# Minibinder variants against a Phaeobacter histidine kinase

The target was a histidine kinase from Phaeobacter.

Target sequence: MKHETPDKAISQATRDQAMMGVVYKIVHDLRGSVRAIAELPNWIEEDLNDVGIVLPEAPAQSFALLKHHAVKLNMMLDQLSQFSKTGYRETTRVSIRACLDHAISALDLPDGTRVRAHFVPAEIEMNADALMSMFLILVGNAVKHNAGPVHIAMIGRLRDGTWELTVRDNGIGLPADKRERVFDPMSKFSTADTGGAGMGLAILRRLADSYGGIAEAQPPRTKQDGATIRICLKQPHTRLS

Starting binder: PLEGYRRFSESMLKALRLYIRNMKKFADESGDPKIKRAVKTLKALYEDTKRLFKELEKEYEIVDALL

Predicted complex (target, then binder):
């Protein structure tokens, strides 16, 4: 181990931390993109089958090939994420605030963006990458759909073994006829934004489902409020601490 | 490790392009607007994924050199 001056050591450590943050974000976004690639064709096929349309052989064969490559790439990304804080599939007790702060640090938020958050309890049992992904999606959507300074309020609480997160912004909001549609993956991918690049609201809903919960858009409290997203995640009773 | 990542990312992008081409052909033949929207969404996903692969390739090279 080589000795370095205090100024140079501090500067290099700051640079290394920033670089690992960028790698973490890119790996996280890429996992989301690979998952979207593997899952979107299934959703398309389901929609077509519901109206009696069966895909021809060529698209079906190329989908099978695509899924095969997505599996292999996911295995490589698991190997690379050993440099990240936790494995993607593991659940641990995680600080909710720390995951939010990391997500905010990974985003280039507009100047004047304000995020207020209150979390009780301060920790939950979850995959840290998954929780960071939720925050990246939620904050990104609030910024994308806002014409002015972005204000976001988050409240998380645990009730009867279920962690409930409510996120409200001051943006343009969601009319009643669009609140369910925003979770449709085809409506999400028409714009190629960072909020949709790896994980969209459709992916957020699937993530909530995998924890035995829900993701929904709620009516605003007042007509001047922006969008309100509610997420519920079941906490495993044997894994709650 | 970097060469494996390059090979797998190229293979997946090729497979995704083939899927999009086949879906576009089906969309053109059927004229179905739902399929046409799906093709547009897939093309956007392709471009984002390609960009992310390139970005990670750069960072992967840096991380690999640190080990």
């Amino acid at each position: 181990m080589k000795h370095e001056t205090p100024d140079k050591a501090i500067s290099q450590a700051t640079r290394d931390q920033a670089m690992m943050g960028v790698v973490y974000k890119i790996v996280h976004d890429l996992r989301g993109s690979v998952r979207a690639i593997a899952e979107l064709p299934n959703w398309i096929e389901e929609d077509l089958n519901d109206v009696g349309i069966v895909l021809p052989e060529a698209p079906a064969q190329s989908f099978a090939l695509l899924k095969h490559h997505a599996v292999k790439l996911n295995m490589m990304l698991d190997q690379l994420s050993q440099f990240s804080k936790t494995g993607y599939r593991e659940t641990t007790r995680v600080s909710i605030r720390a995951c939010l702060d990391h997500a905010i640090s990974a985003l280039d938020l507009p100047d004047g963006t304000r995020v207020r958050a209150h979390f009780v309890p301060a920790e939950i049992e979850m995959n840290a990458d998954a929780l960071m992904s939720m925050f990246l999606i939620l904050v990104g959507n609030a910024v994308k759909h806002n014409a002015g300074p972005v204000h976001i309020a988050m409240i998380g609480r645990l009730r009867d073994g279920t962690w409930e997160l409510t996120v409200r912004d001051n943006g343009i909001g969601l009319p009643a006829d669009k609140r369910e549609r925003v979770f449709d993956p085809m409506s999400k991918f028409s714009t190629a934004d960072t909020g949709g690049a790896g994980m969209g609201l459709a992916i957020l809903r699937r993530l909530a489902d995998s924890y035995g919960g829900i993701a929904e858009a709620q009516p605003p409290r007042t007509k001047q409020d922006g969008a309100t997203i509610r997420i519920c995640l079941k906490q495993p009773h044997t894994r709650l601490s | 490790p970097l060469e494996g990542y390059r090979r797998f990312s190229e293979s997946m992008l090729k497979a995704l392009r083939l899927y999009i081409r086949n879906m576009k052909k089906f969309a053109d033949e059927s004229g179905d607007p739902k399929i046409k929207r799906a093709v547009k969404t897939l093309k956007a996903l392709y471009e984002d994924t390609k960009r992310l692969f390139k970005e990670l390739e750069k960072e992967y090279e840096i991380v690999d050199a640190l080990l």

All structures and binding outcomes described here were predicted by computation, and none came from an assay.

Mutant 1. The D48F form of the binder was predicted to grip the target far more tightly than the starting design. Asp48, on the binder's second helix, had made no lasting contact, whereas Phe48 lay against target Ser33 and Ile37. An aromatic ring probably suited this partly nonpolar patch better than a carboxylate, which is costly to remove from water. The binder also shifted: its Phe8 and Ser11 reached target His69, the latter by a hydrogen bond, and its Ile35 moved from target Leu48 to Ile53, while its Leu16 and Tyr19 left target Ile37 and Pro41, respectively. This mutant became the running best.

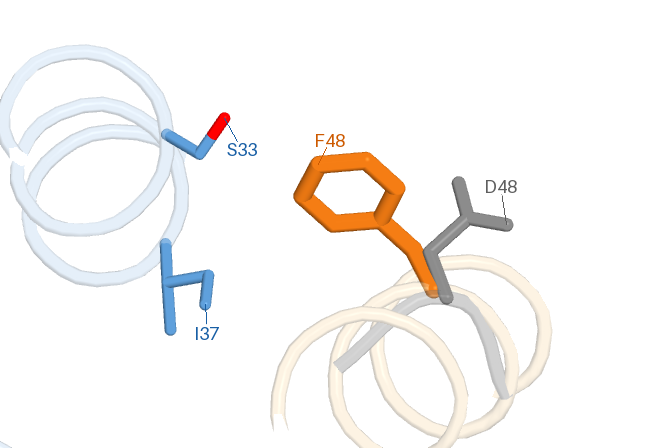
D48F beside target Ser33 and Ile37, with the old binder laid onto the new pose, the old side chain in gray, the new one in orange and target residues in blue. These views use one predicted model apiece and draw its polar contacts as dashes; a bond that most other predictions lack is treated as absent in the text.

Mutant 2. The N22I/M23V variant was expected to bind far less tightly than the running best. On the binder's first helix, Asn22 had touched target Ala58 and Pro59 and hydrogen-bonded to Ser62 and the Ala58 backbone, while binder Met23 had rested against target Leu55 and Pro59. The mutant could not be placed reliably, so its contacts were unknown. Lost hydrogen bonding or the shorter reach of valine could have mattered, but this pair did not separate the two.

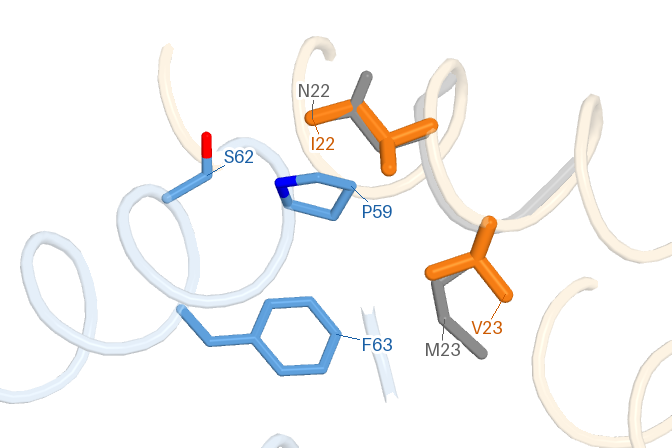
N22I and M23V near target Pro59, Ser62 and Phe63, with the old binder overlaid on the new pose.

Mutant 3. With Y19W and M23A, the complex was predicted to form far less readily. Binder Tyr19, a helical turn from Met23, had contacted target Pro59, Ser62, Phe63 and Leu66. The substitutions enlarged one side chain and cut its neighbor to a methyl group, and again no dependable binding position emerged. Both mutants with this problem had shortened binder Met23, which suggested, without proving, that its long nonpolar chain helped seat the helix.

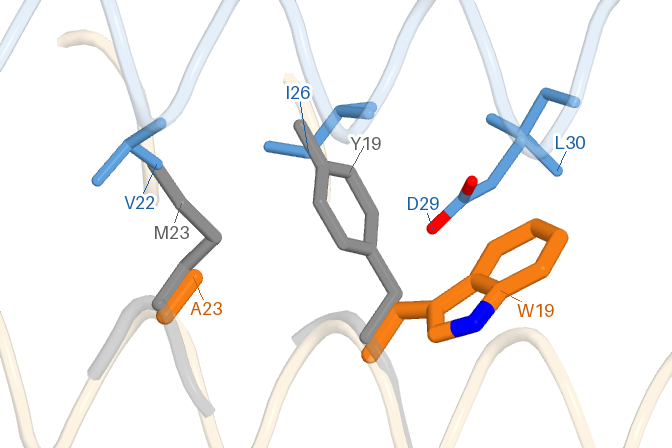
Y19W and M23A with target Val22, Ile26, Asp29 and Leu30, the old binder superimposed on the new pose.

Mutant 4. The binder was modified through A38G and L42V, and its computed affinity fell sharply. On its second helix, Ala38 had grazed target Ile44, while Gly38 made no stable contact; Val42 still met Ile44, as Leu42 had. Binder Tyr19 also reached Ile44, but binder Ser11, Met12 and Leu45 lost their links to target His69, Ala70 and Ile37, respectively. Glycine and valine both favor helices less than the residues they replaced, so a less stable helix with thinner packing was a plausible cause.

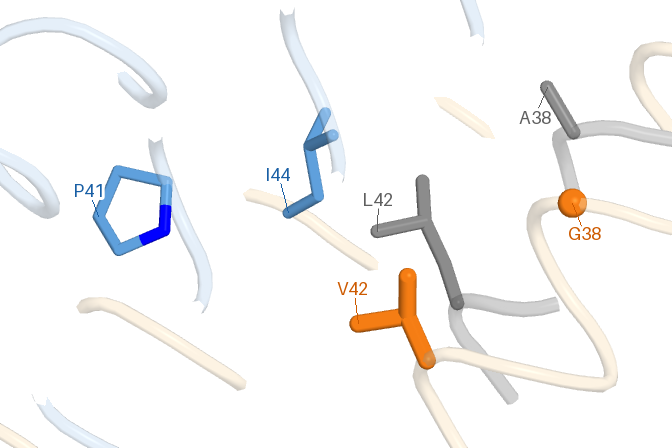
L42V and A38G near target Pro41 and Ile44.

Mutant 5. Applied together, L16F and I35V were predicted to be beneficial for binding. On the binder's first helix, Phe16 kept leucine's contact with target Leu66, and on the second, Val35 kept isoleucine's contact with target Ile53. The only addition was between binder Pro1 and target Pro185. With the same partners at both substituted sites, the contacts did little to explain the gain. Both substitutions were carried into the running best.

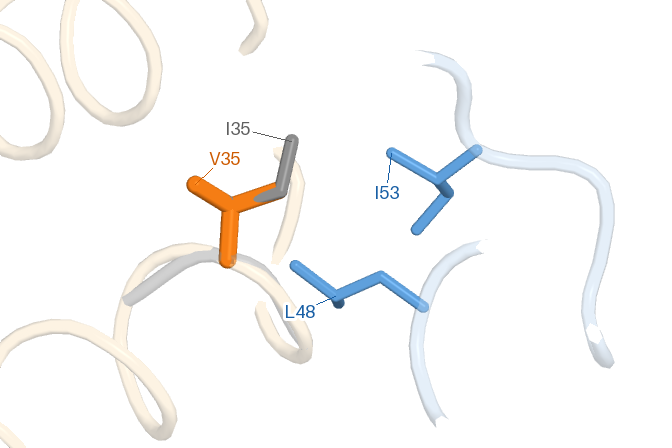
I35V near target Leu48 and Ile53, with the old binder overlaid on the new pose.

Mutant 6. The Y19W form gripped the target less tightly in the prediction. Binder Trp19 retained tyrosine's contacts with target Ser62 and Phe63, gave up Pro59 and reached Pro41 and Leu66. Binder Tyr60 gained a hydrogen bond to the backbone of target Met76, but binder Met12 left target Leu73 and binder Leu18 left target Ser62. The bulky indole may have won its wider reach by disturbing the fit of the first helix.

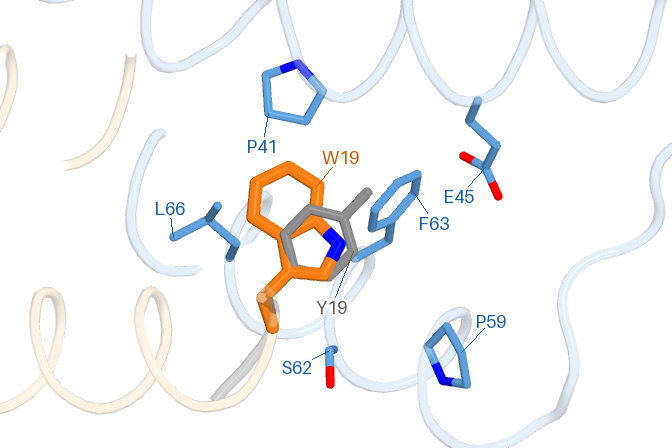
Y19W among target Pro41, Glu45, Pro59, Ser62, Phe63 and Leu66.

Mutant 7. The F8I variant was expected to bind much less tightly than the running best. Phe8, early in the binder's first helix, had spanned target His69, Lys72, Leu73 and Met76. Ile8 kept all but His69, which also lost its hydrogen bond with binder Ser11, and binder Pro1 parted from target Pro185. New contacts from binder Tyr5, Glu59 and Tyr60 evidently did not compensate. In this background, the flat ring seemed to support the His69 region better than a short, branched chain.

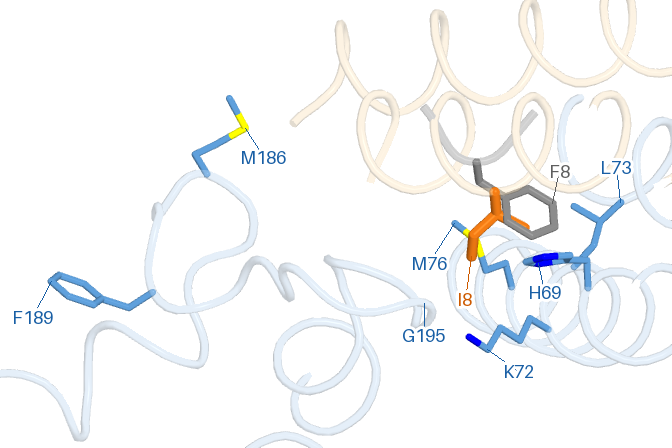
F8I facing target His69, Lys72, Leu73 and Met76.

Mutant 8. When the binder underwent F8I, A15Y and L18H, its modelled complex formed far less readily. Binder Ile8 held only target Leu73 and Met76. Further along the helix, Tyr15 extended alanine's contact with target Leu65 to Leu66 and His69, while His18 only brushed target Ser62, where leucine had sat more firmly. Contacts elsewhere were both gained and lost. F8I alone had been enough for a large loss, so the effects of the other substitutions could not be read.

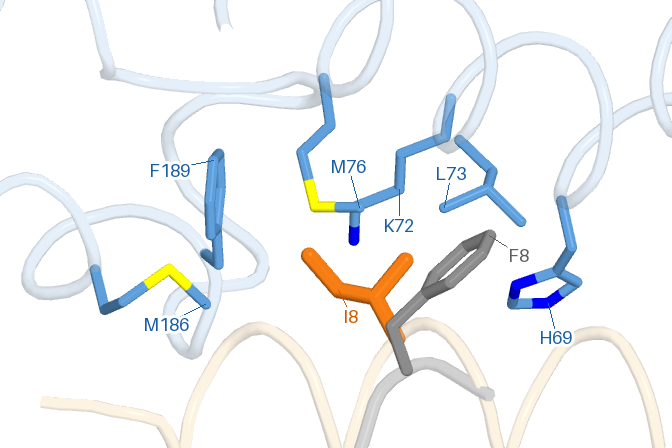
F8I in the triple mutant, near target His69, Lys72, Leu73 and Met76.

Mutant 9. The binder was altered through R7G, D64E and L66F, and its predicted affinity held roughly steady. Binder positions 7 and 64 had no persistent target contact before or after. At the end of the second helix, Phe66 met target Asp16, Met19 and Met20, as leucine had, and added a backbone hydrogen bond to target Arg206. That site appeared to accept either large nonpolar side chain. The running best was unchanged.

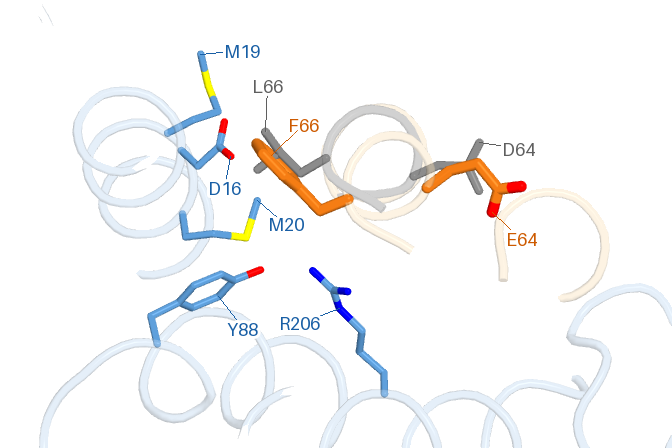
L66F and D64E with target Asp16, Met19, Met20, Tyr88 and Arg206.

Mutant 10. Applied to this binder, Y19L was predicted to benefit binding. Binder Leu19 stayed against target Ser62 and Phe63 but lacked tyrosine's contact with Pro59. Binder Met23 now reached target Phe63, while binder Leu18 drew back from target Ser62. Taken with the tryptophan result, this suggested that a wholly nonpolar side chain of moderate size let the helix settle better around Phe63. Y19L joined the running best.

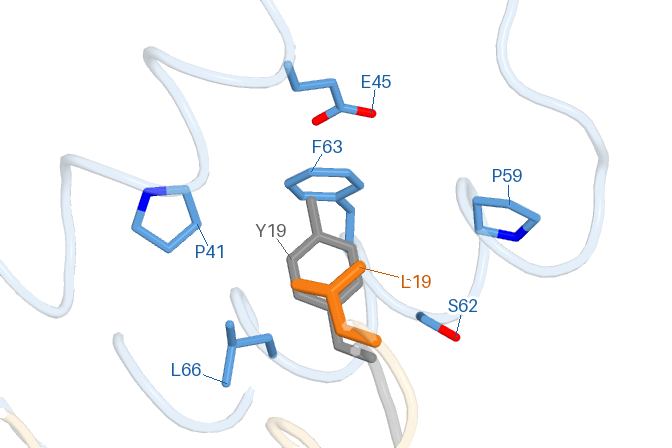
Y19L among target Pro41, Glu45, Pro59, Ser62, Phe63 and Leu66.

Mutant 11. The L52T/F53L/E59A form was computed to grip the target more tightly. All three substitutions put smaller side chains on the binder's second helix. Leu52 had touched target Leu30, Ser33, Val34 and Ile37, of which Thr52 kept only Ile37; binder Leu53 and Ala59 preserved the contacts with target Leu73 and Ile26, respectively. Binder Leu42 gained target Phe63, binder Ile62 gained target Val22, and target Leu80 passed from binder Val63 to Leu56. Less bulk, or the removal of a charge beside nonpolar Ile26, may have improved the fit, but no single substitution could be credited. All three were carried forward.

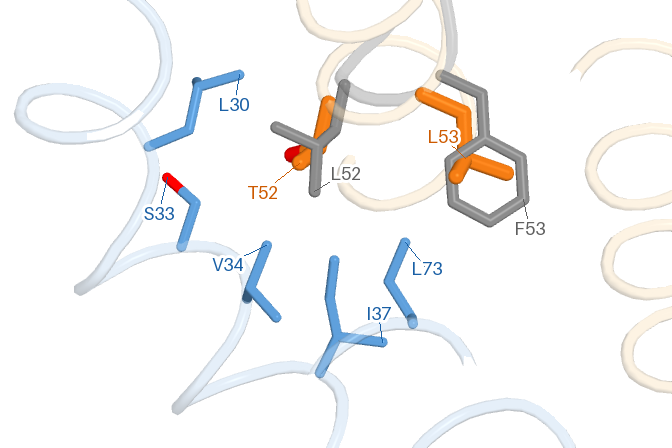
L52T and F53L beside target Leu30, Ser33, Val34, Ile37 and Leu73.

Mutant 12. The R7S variant was expected to bind about as well as the running best. Neither arginine nor serine at this position on the binder's first helix engaged the target consistently. As with glycine in mutant 9, losing the long, charged side chain seemed to matter little. The substitution was not kept.

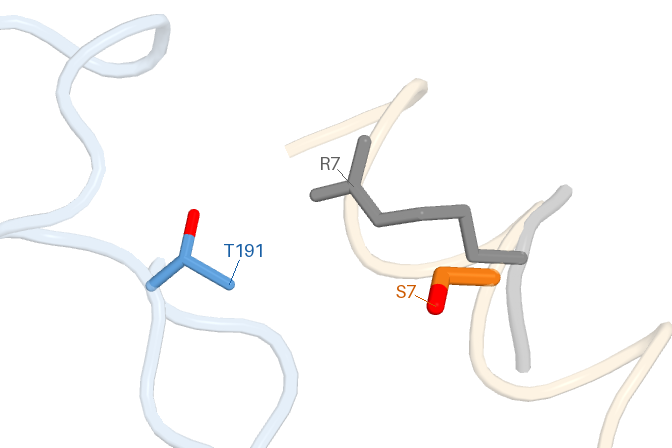
R7S with target Thr191.

Mutant 13. With L19F and L67V, the complex was predicted to form about as readily as before. Binder Phe19 added target Pro59 to leucine's contacts with Ser62, Phe63 and Leu66, but Phe63 lost touch with binder Met23 and Leu42. At the binder's tail, Leu67 had lain against target Phe83, Pro185 and Arg206, whereas Val67 only skimmed Phe83. Gains and losses may have balanced, and neither substitution was retained.

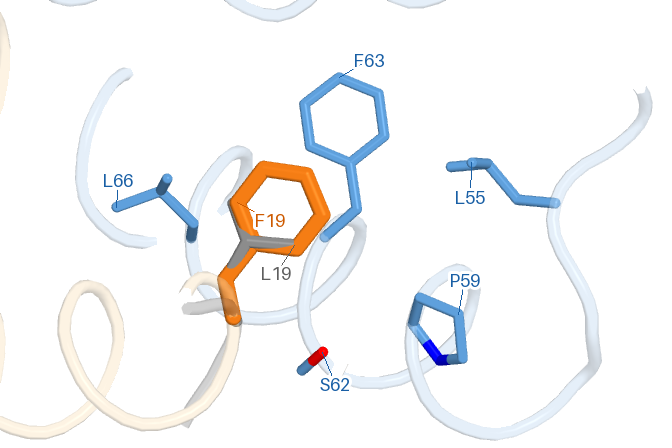
L19F among target Leu55, Pro59, Ser62, Phe63 and Leu66.

Mutant 14. The binder was modified through N22I alone, and its computed affinity stayed about level. Binder Ile22 remained against target Ala58 and Pro59 but could not make asparagine's hydrogen bonds to Ser62 and the Ala58 backbone. Such bonds can be worth little when water competes for them. The result pointed toward M23V as the trouble in mutant 2, although the background had since changed. The running best kept Asn22.

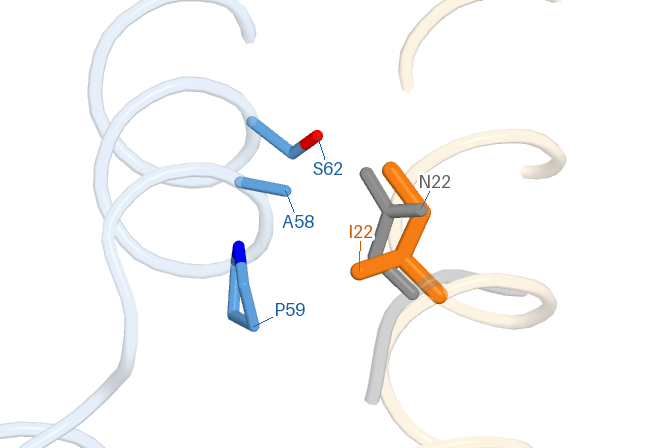
N22I beside target Ala58, Pro59 and Ser62.

Mutant 15. Applied together, F8I and L67G were predicted to be roughly neutral for binding. Binder Ile8 kept target Met76 but lost His69, Lys72 and Leu73, and the hydrogen bond from binder Ser11 disappeared again. Binder Gly67 lost target Phe83 and Pro185 and scarcely reached Arg206. The contacts did not explain why F8I, so costly earlier, was tolerated here; either the newer background or L67G could have altered its effect. The pair was not carried forward.

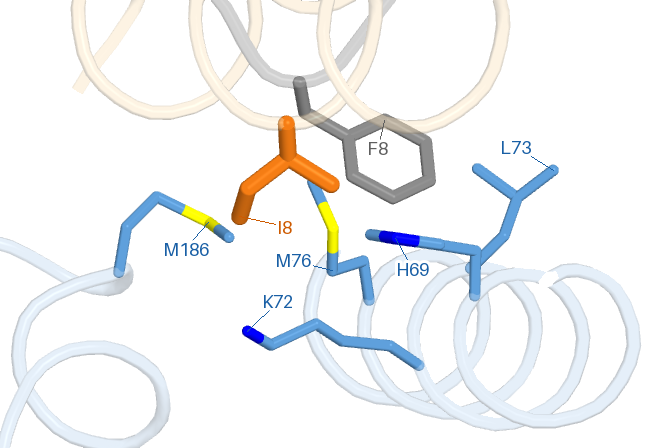
F8I near target His69, Lys72, Leu73, Met76 and Met186.

Mutant 16. The L18E form was modelled as gripping the target about as tightly as the running best. Binder Leu18 had made only glancing contact with target Ser62 and Leu65, and Glu18 just brushed Ser62. Binder Asn22 lost its hydrogen bond to the backbone of target Ala58. At this edge of the interface, the carboxylate could probably stay in water. The running best remained in place.

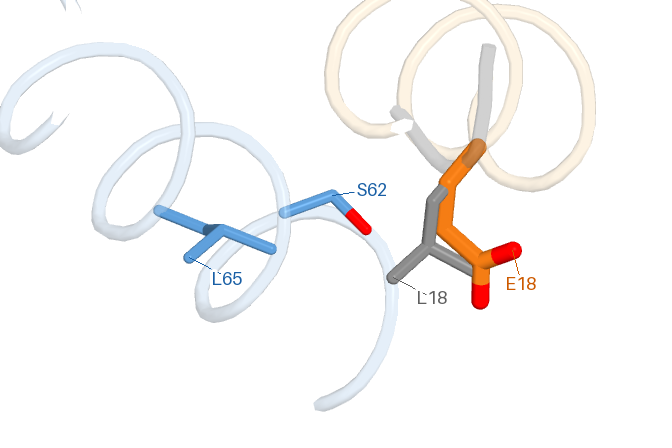
L18E beside target Ser62 and Leu65.

Mutant 17. The M12F/L56I variant was expected to bind about as well as the running best. Binder Phe12 kept methionine's contacts with target Leu66, His69, Ala70 and Leu73 and added Ile37. On the other helix, Ile56 kept target Leu77 but exchanged Leu30 and Leu80 for Leu73. These nonpolar sites may have tolerated the new shapes, or opposing effects may have cancelled. Neither substitution was kept.

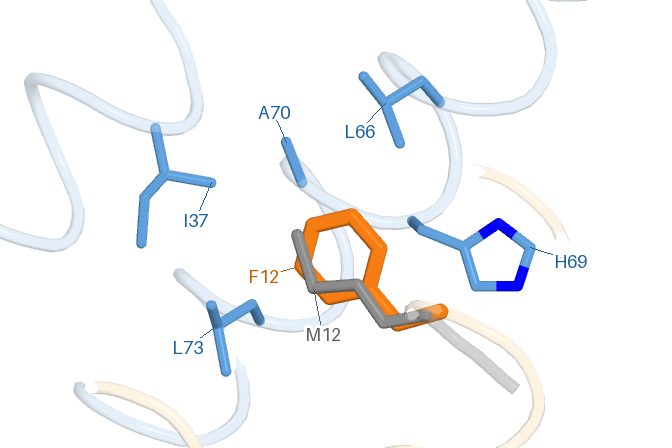
M12F among target Ile37, Leu66, His69, Ala70 and Leu73.

Mutant 18. When the binder underwent F16L and R37E, its complex was predicted to form about as readily. Binder Leu16 met target Leu66 just as phenylalanine had, and position 37 on the second helix had no regular target partner with either charge. Binder Thr41 gained target Leu40, while binder Leu42 lost target Phe63. The ring at position 16 thus seemed dispensable here, though the reversal was not tested alone. The running best did not change.

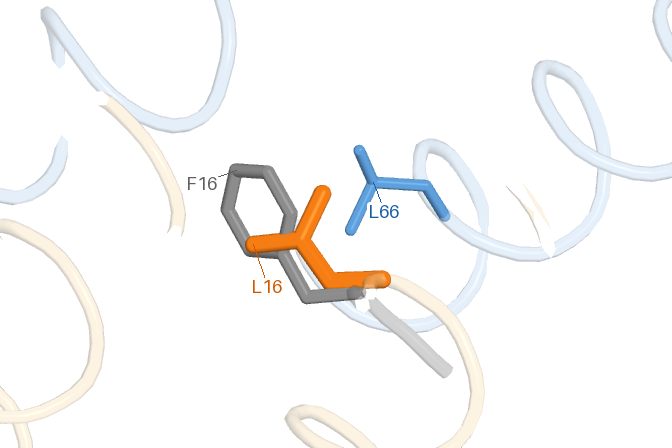
F16L beside target Leu66.

The best design overall was mutant 11, which carried L16F, Y19L, I35V, D48F, L52T, F53L and E59A. It was predicted to bind far better than the start, and its interface was modelled with confidence.

Final binder: PLEGYRRFSESMLKAFRLLIRNMKKFADESGDPKVKRAVKTLKALYEFTKRTLKELEKAYEIVDALL

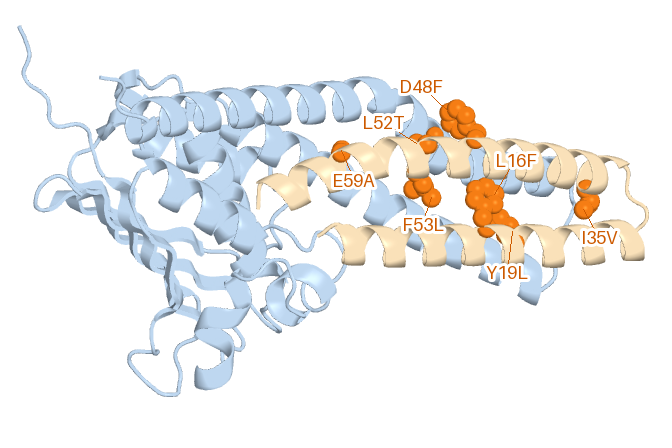
The whole final complex, with the target in pale blue, the binder in pale orange and the side chains that differ from the start as orange spheres.

The predictions favored a long, mostly nonpolar face spread over both binder helices. On the first, Phe8 and Met12 covered the region of target His69 and Leu73, while Leu19, Met23 and Phe26 covered the stretch from target Ile53 to Leu66. Binder position 19 did better with leucine than tyrosine, with phenylalanine comparable to leucine in a double mutant, and position 23 appeared to need methionine's reach. On the second helix, the clearest preference was for phenylalanine over aspartate at position 48, against target Ser33 and Ile37. Binder Leu42, Leu45, Leu56, Ile62, Val63 and Leu66 extended the nonpolar face, and the smaller Thr52, Leu53 and Ala59 were favored as a set. Binder positions 7, 18, 22, 37 and 64 tolerated the replacements tried in at least one background.

The predictions argued against tryptophan at binder position 19, the pairs that shortened Met23, and glycine at 38 combined with valine at 42. Phenylalanine remained the safer choice at position 8, since isoleucine was tolerated in only one context. Across the interface, they favored nonpolar side chains sized to fit their sites over those that simply reached more of the target.